# Tuning a nanobody against 6-hydroxypseudooxynicotine dehydrogenase

The starting design is a 112-residue nanobody that sits across a strand, a loop and neighbouring helices of its target, subunit alpha of the 6-hydroxypseudooxynicotine dehydrogenase complex from Pseudomonadota. All structures and effects on binding here come from a predictive model, not from measurement.

Target sequence: MKPAPFAYCRAGTLDEALDALRTHGADARVLAGGQSLVAMLNMRLARPQVLVDIMRIGALAEVRHAGGQLRIGAGVRQAALLARPGLAGEAPLLGLALPWVGHYQTRARGTVCGSVAHADPSAEIPLCLLALDGAVHLRSAAGARVIGAADFFLGTMQTARRDDELIEAVSLPDALSGRRCGFAEIGRRHGDFAIVAAAAVATADGVRLAIGGVADRPVLRLLPRIGGTALDDALNDIAWSLDARADFHADARYRRDLVRHLGRQVIGEALA

Starting nanobody: EVQLVESGGGLVQAGGSLRLSCVASGILVSEVTMAWYRQPPGNERDWVATIGYRVRLYADSVKGRFTVSRDNAKNTLYLQMNSLEPEDTATYYCWDMADNIWGQGTLVTVSS

Co-folded model of the target and the binder:
């Protein structure tokens, strides 16, 4: 018995990609970088009839400043962004976090927007997008819309993207470029996804703290500039407020311990 | 069956040093994230240090004085404790985070 065939659409323009998504709806899936299909289990749960390959669309392969934002197009690979001169000044948090994303071969093939579209609760790029007050630029044949990272991630591998939309780009506000940051993550074993990942970005009034791997989506908390016992209390409240997933090799207590310890570390790095 | 056995505790004067060992069986210390915790007399366990694949984390109270490491050939986790203070007096435990297994602990007493 042969597996069911699927169609492969290599789009040469954005309009071609959008038309394919409009035509095929829920039966289509965007292909960006070949390695964006990192979870074989997701392929078993959904089998698209059409793959829409966007990697030949040159307009999507840009990183540019526009309108007070750093815009990262859907065709930009993770390794290419990490190698970009000036990234540390534009988005220092991404410079800290991208080396943690998988291994080199994953980064060389996977795209920034592909990670955002996949929305794994333990993924580093969605976490950074939230911490940096980023936004997701969605495009369909019917139009365009922009959704803030805080509203985009809805649950485990669930996002606000509609079936006929592709992520055209993500953007980061220039207002946070050059702010001090902290990033850390911990997994159970070498090569595992993170159990807890933490990212912090200093602001004028305090710090943006984002936590991944614990809830079914990255979670943001805004904290004033506090230290000592007040910070310990705030981190404890945050750890308890997260619905830590129970699984065989971790319990809620040590996930909460990790949230407190990683949170304190990344805030200290951001406010140093 | 995972087992962790701590050793190297004892009595030491303030300013002194100790190295604690945690010998593991049933796991490879190179493949799992591990940690040191301590329990001061009459108090709850406090986190001390964690060693993972690309990360070593330290509590603020021990940063710069304590170093966590491992020897893969001996399947052993270490905690090097320098510049010890009376406040470091506690029972020290190693913890296998991947399997949620604790050792039995080793007592460190720092006299003034």
């Amino acid at each position: 018995m042969k597996p069911a065939p699927f169609a492969y659409c290599r789009a040469g323009t954005l309009d071609e990609a959008l038309d394919a998504l409009r035509t095929h709806g829920a039966d289509a899936r965007v292909l960006a970088g070949g390695q964006s299909l990192v979870a074989m289990l997701n392929m078993r749960l959904a089998r698209p009839q059409v793959l829409v390959d966007i990697m030949r669309i040159g307009a999507l392969a840009e990183v540019r400043h526009a309108g007070g934002q750093l815009r990262i197009g859907a065709g930009v690979r993770q390794a290419a962004l990490l190698a970009r001169p000036g990234l540390a000044g534009e988005a220092p948090l991404l410079g800290l976090a991208l080396p943690w994303v998988g291994h080199y071969q994953t980064r060389a093939r996977g795209t920034v927007c592909g990670s955002v579209a996949h929305a794994d609760p333990s993924a580093e790029i969605p976490l950074c997008l939230l911490a940096l007050d980023g936004a997701v630029h969605l495009r369909s044949a019917a139009g365009a819309r922009v959704i803030g990272a805080a509203d985009f991630f809805l649950g485990t591998m669930q996002t606000a993207r509609r079936d006929d939309e592709l992520i055209e780009a993500v953007s980061l506000p220039d207002a946070l470029s050059g702010r001090r940051c902290g990033f850390a993550e911990i997994g159970r074993r070498h090569g595992d996804f993170a159990i807890v990942a933490a990212a912090a970005v200093a602001t004028a009034d305090g710090v943006r703290l984002a936590i991944g791997g614990v809830a079914d989506r990255p979670v943001l908390r805004l904290l004033p500039r506090i230290g000592g016992t007040a910070l310990d209390d705030a981190l404890n409240d945050i750890a308890w407020s997260l619905d830590a997933r129970a699984d065989f090799h971790a319990d809620a207590r040590y996930r909460r311990d990790l949230v407190r310890h990683l949170g304190r570390q990344v805030i200290g790095e951001a406010l140093a | 069956e995972v087992q962790l056995v701590e050793s190297g505790g004892g009595l030491v004067q303030a300013g002194g040093s100790l190295r604690l060992s945690c010998v593991a069986s049933g796991i490879l210390v190179s493949e799992v994230t591990m940690a040191w915790y301590r329990q001061p007399p009459g108090n709850e366990r406090d986190w001390v240090a964690t060693i993972g694949y690309r990360v070593r984390l330290y509590a603020d109270s021990v940063k710069g004085r304590f170093t966590v490491s491992r020897d893969n050939a001996k399947n052993t986790l270490y905690l090097q404790m320098n510049s010890l203070e009376p406040e470091d007096t506690a029972t020290y435990y190693c913890w296998d985070m991947a399997d949620n297994i604790w050792g039995q602990g080793t007592l460190v007493t720092v006299s003034s």

Numbering runs sequentially along each chain, not by an antibody scheme. The binder's CDR1 hydrogen-bonds to the target backbone at Gly187, Arg188 and His190. CDR2 covers target Trp100, Ile186, His190 and Leu262, while CDR3 lies against target Arg188, Arg189 and Tyr254. The framework reaches target His261 and Arg264.

Each trial makes substitutions in the template, the best binder so far, and is compared with it.

## Trial 1: Met97Leu

Problem: Met97 in CDR3 nestles among target Ile186, Arg188, Ile195 and Tyr254. How does leucine fare there?

Solution: The substitution is predicted to be neutral, and the template stays. Leu97 touches target Ile195 and Tyr254 and makes a backbone hydrogen bond to Arg188, perhaps offsetting the lost Ile186 contact.

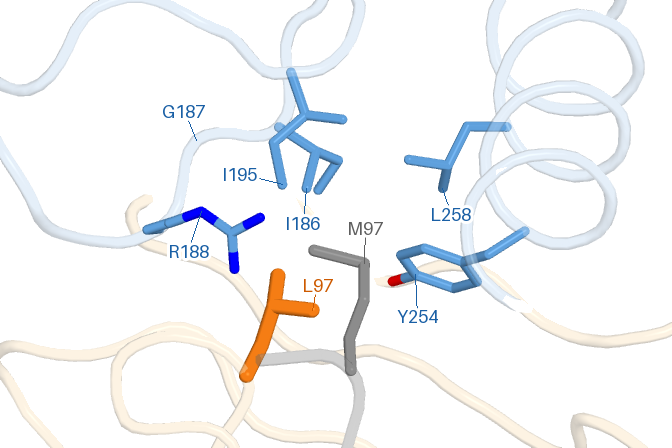
Met97Leu near target Ile186, Arg188, Ile195 and Tyr254, with the old side chain gray, the new one orange and target residues blue. Dashes in these pictures mark polar contacts in a single prediction; the text goes by what most predictions agree on, which may be fewer bonds.

## Trial 2: Asp99Thr

Problem: Asp99 in CDR3 forms a salt bridge with target Arg189. What happens with uncharged threonine?

Solution: The score is about level, so aspartate remains. Thr99 only grazes target Phe248, and salt bridges to target Arg189 and Arg264 disappear. New CDR3 contacts with target Phe248 and His249 may compensate.

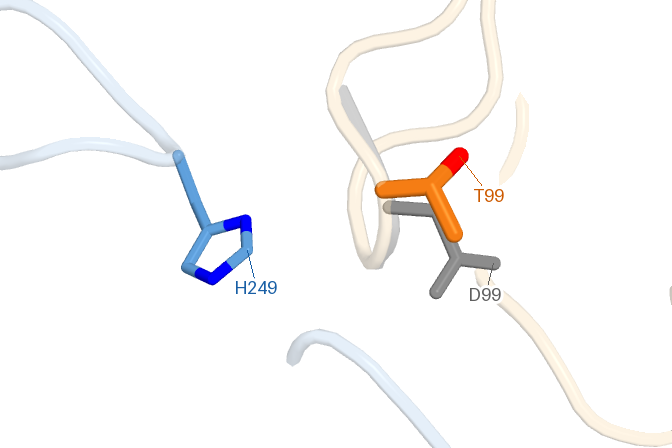
Asp99Thr near target His249, with the old binder laid onto the new pose.

## Trial 3: Leu28Ile

Problem: Leu28 in CDR1 has no consistent contact with the target. Does its isomer change anything?

Solution: This swap is predicted to be neutral and is not kept. Ile28 also stays clear of the target, which probably explains why.

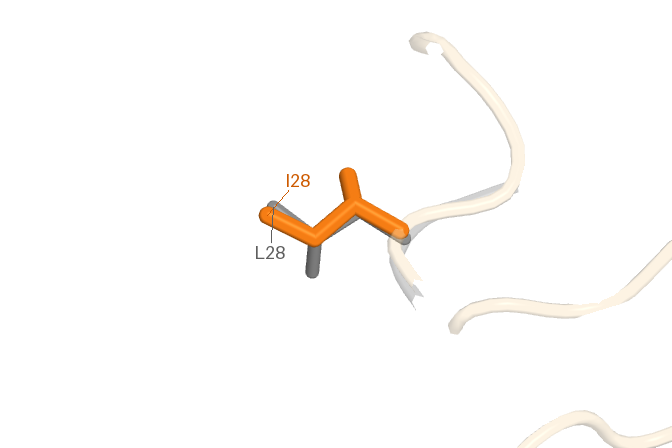
Leu28Ile, with the old binder laid onto the new pose and no target residue close enough to draw.

## Trial 4: Thr50Phe

Problem: Thr50 in CDR2 just brushes target Ile186. What does a large aromatic ring do here?

Solution: The variant is inferior by the score. Phe50 reaches target Ile186, Tyr254 and Leu258, but binder Val55 and Leu57 lose their hold on target Ile186. The ring may displace its neighbours.

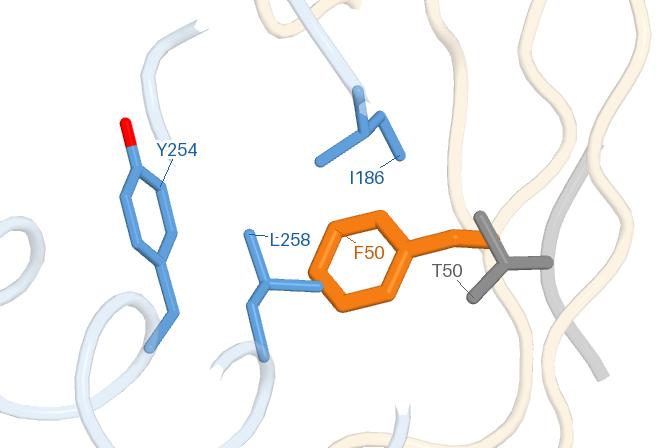
Thr50Phe beside target Ile186, Tyr254 and Leu258.

## Trial 5: Tyr53Thr and Ala98Ser

Problem: Tyr53 in CDR2 rests on target His190. Ala98 in CDR3 lies against target Arg188 and Arg189, with a backbone hydrogen bond to His249. How do two small hydroxyl side chains compare?

Solution: The pair is predicted to be strongly deleterious. The binder cannot be placed reliably, and neither substitution can be singled out.

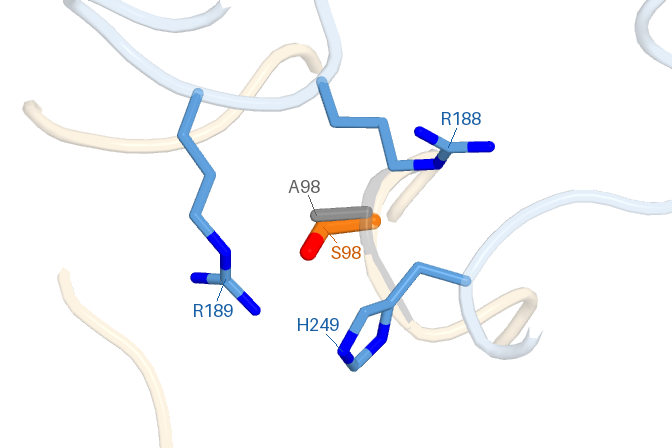
Ala98Ser near target Arg188, Arg189 and His249, overlaid on the template's pose.

## Trial 6: Tyr53Arg and Ala98Val

Problem: What if arginine replaces the ring on target His190, and valine the alanine against target Arg188 and Arg189?

Solution: By the score, this design is far inferior. No dependable pose emerges. Added positive charge near a basic loop or crowding at binder position 98 could be responsible.

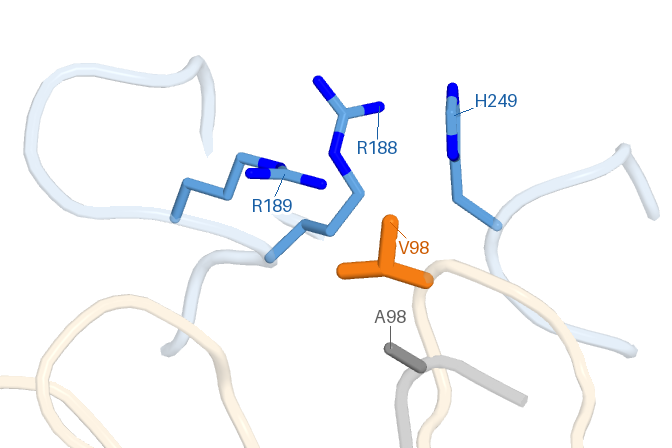
Ala98Val beside target Arg188, Arg189 and His249.

## Trial 7: Val32Trp and Leu57Phe

Problem: Val32 in CDR1 touches target Arg189, and Leu57 in CDR2 touches target Ile186 and Leu262. What follows when both become aromatic?

Solution: A strongly deleterious effect is predicted. The docking becomes uncertain, possibly because one or both rings are too bulky.

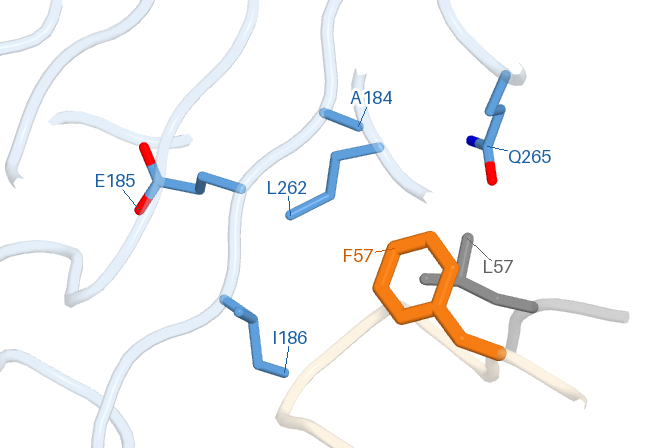
Leu57Phe near target Ile186, Leu262 and Gln265.

## Trial 8: Val32Phe

Problem: Suppose only the valine against target Arg189 changes, this time to phenylalanine. What is the effect?

Solution: It is predicted to be deleterious. With the binder's placement in doubt, contacts offer no explanation, though both trials at this position are consistent with limited room.

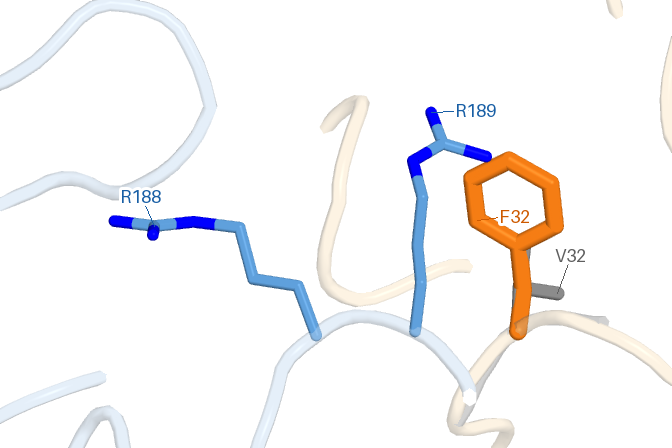
Val32Phe near target Arg188 and Arg189, overlaid on the template's pose.

## Trial 9: Leu57Asn and Asn100Lys

Problem: Binder Leu57 covers target Ile186 and Leu262, while Asn100 in CDR3 has no regular partner. How do an amide and a positive charge fare in their places?

Solution: The result is far inferior by the score and has no trustworthy pose. Lost hydrophobic packing or repulsion from the target's arginines may be the cause.

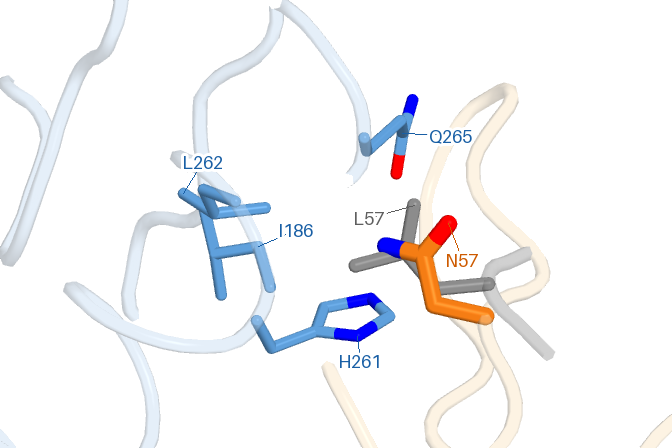
Leu57Asn near target Ile186, His261, Leu262 and Gln265.

## Trial 10: Thr33Val

Problem: Thr33 in CDR1 hydrogen-bonds to the backbone of target Gly187 and pairs backbone to backbone with Arg188. What does exchanging its hydroxyl for a methyl do?

Solution: This single substitution is predicted to be strongly deleterious, and the pose is no longer well defined. Since valine has nearly the same shape, the hydroxyl's hydrogen bond is probably an anchor.

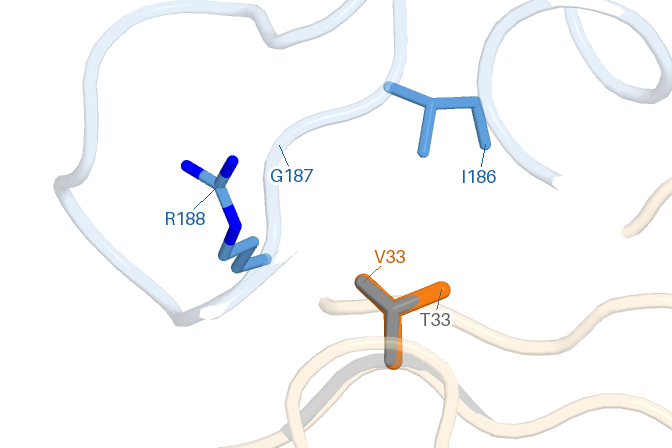
Thr33Val near target Ile186, Gly187 and Arg188, overlaid on the template's pose.

## Trial 11: Ala98Leu and Asn100Lys

Problem: Leucine replaces the alanine against target Arg188 and Arg189, and lysine replaces the binder's unengaged Asn100. How does the design respond?

Solution: It is inferior by the score, with no reliable arrangement to inspect. Bulk and charge are both plausible causes.

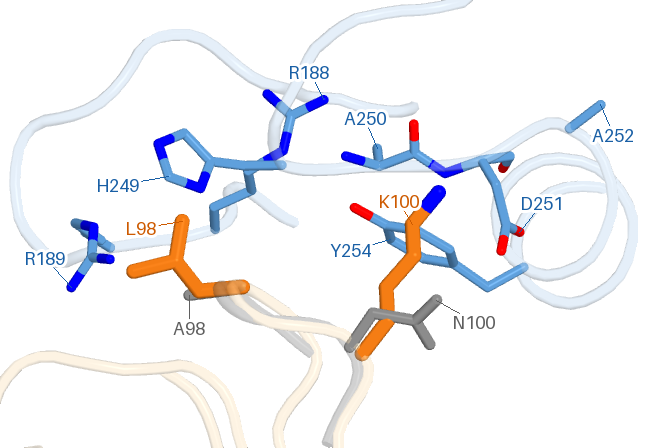
Ala98Leu and Asn100Lys near target Arg188, Arg189, His249 and Asp251, overlaid on the template's pose.

## Trial 12: Tyr53Thr and Arg54Trp

Problem: In CDR2, Tyr53 meets target His190 and Arg54 meets target Trp100. What if the aromatic ring effectively moves one position along?

Solution: The combination is predicted to be deleterious, so the template is still the starting design. The pose is uncertain, but the new ring apparently fails to replace what the two old side chains provide.

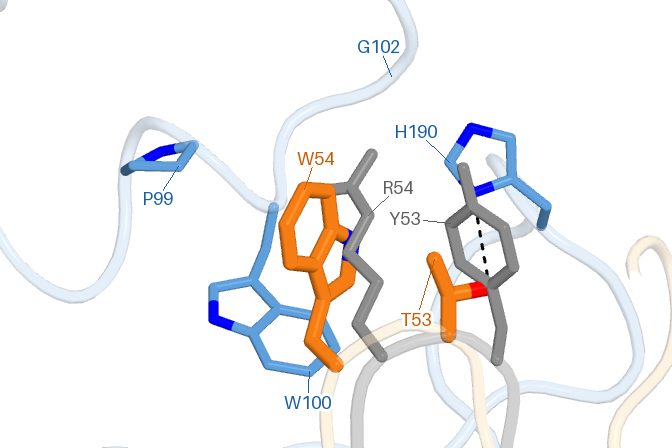
Tyr53Thr and Arg54Trp near target Pro99, Trp100 and His190.

## Trial 13: Tyr53Trp

Problem: Binder Tyr53 leans on target His190. How does the larger ring system of tryptophan compare?

Solution: Tryptophan is predicted to be beneficial and enters the template. Trp53 keeps the contact with target His190 and also reaches Pro99 and Trp100. Its broad face likely bridges these rings in a way that tyrosine, threonine and arginine do not.

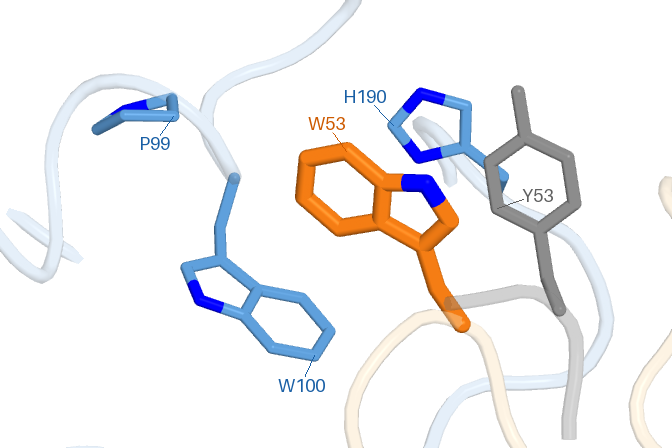
Tyr53Trp beside target Pro99, Trp100 and His190.

## Trial 14: Tyr58Leu and Asn100Tyr

Problem: In the new template, Tyr58 in CDR2 makes a backbone hydrogen bond to target His261, while binder Asn100 still lacks a steady partner. What comes of removing one tyrosine and adding another?

Solution: The variant is inferior by the score and is dropped. Tyr100 hydrogen-bonds to target Arg188, but Leu58 loses touch with the target, a loss that may outweigh the gain.

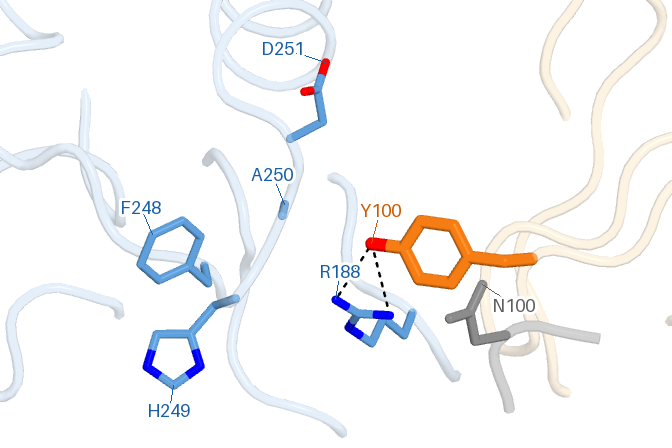
Asn100Tyr near target Arg188, Phe248, His249 and Asp251.

## Trial 15: Met97Gln and Asp99Asn

Problem: Binder Met97 sits among target Ile186, Arg188, Ile195 and Tyr254, and binder Asp99 pairs with the charge of target Arg189. What happens when both become amides?

Solution: The design is far superior by the score, and both substitutions are kept. Gln97 hydrogen-bonds to the backbone of target Gly187 and to Tyr254, against which it also rests. Asn99 holds target Arg189 by a hydrogen bond.

Elsewhere, binder Thr33 gains a bond to the backbone of target Arg188, and binder Asp46 gains a salt bridge with target Arg253, while binder Glu31 loses its backbone bond to target His190. Glutamine may satisfy polar groups that methionine and leucine cannot, although neither substitution is tested alone.

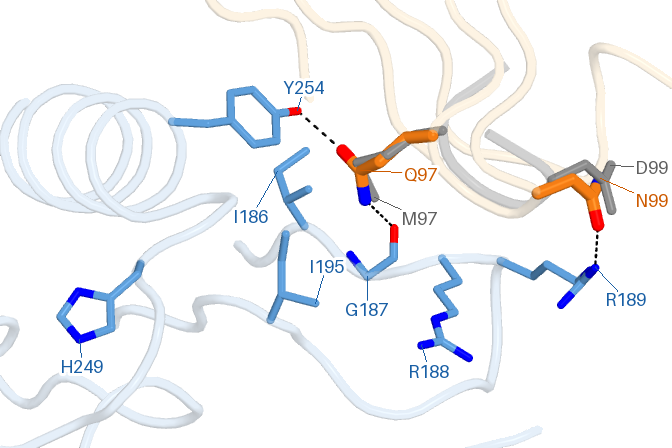
Met97Gln and Asp99Asn near target Gly187, Arg188, Arg189 and Tyr254.

## What this target wants from a binder

The best design carries Tyr53Trp, Met97Gln and Asp99Asn. It is far superior to the start by the score, and its interface is predicted with confidence.

Final nanobody: EVQLVESGGGLVQAGGSLRLSCVASGILVSEVTMAWYRQPPGNERDWVATIGWRVRLYADSVKGRFTVSRDNAKNTLYLQMNSLEPEDTATYYCWDQANNIWGQGTLVTVSS

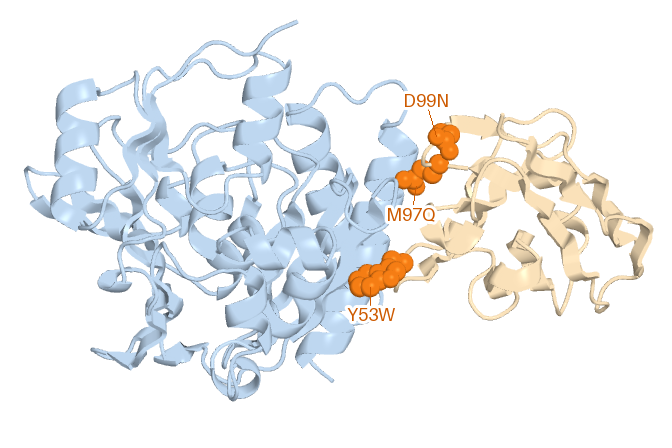
The final complex, with the target pale blue, the binder pale orange and the side chains of Trp53, Gln97 and Asn99 as orange spheres.

The predictions favor hydrogen bonds to the target's Gly187 to Arg189 stretch, supplied by threonine at binder position 33 and by glutamine at 97 together with asparagine at 99. A negative charge at 99 appears dispensable. They also favor tryptophan at 53, spanning target Pro99, Trp100 and His190.

Around these positions, binder Val55 and Leu57 cover target Ile186, and binder Trp47 and Trp95 lie against target Tyr254. The binder's framework Asp46 and Asp60 pair with target Arg253 and Arg264.

The predictions disfavor losing the hydroxyl at binder position 33 and placing aromatic rings at 32 or 50. More tentatively, since the evidence comes from paired substitutions, they favor keeping Leu57, Tyr58 and the small Ala98, and avoiding added positive charge at 53 or 100.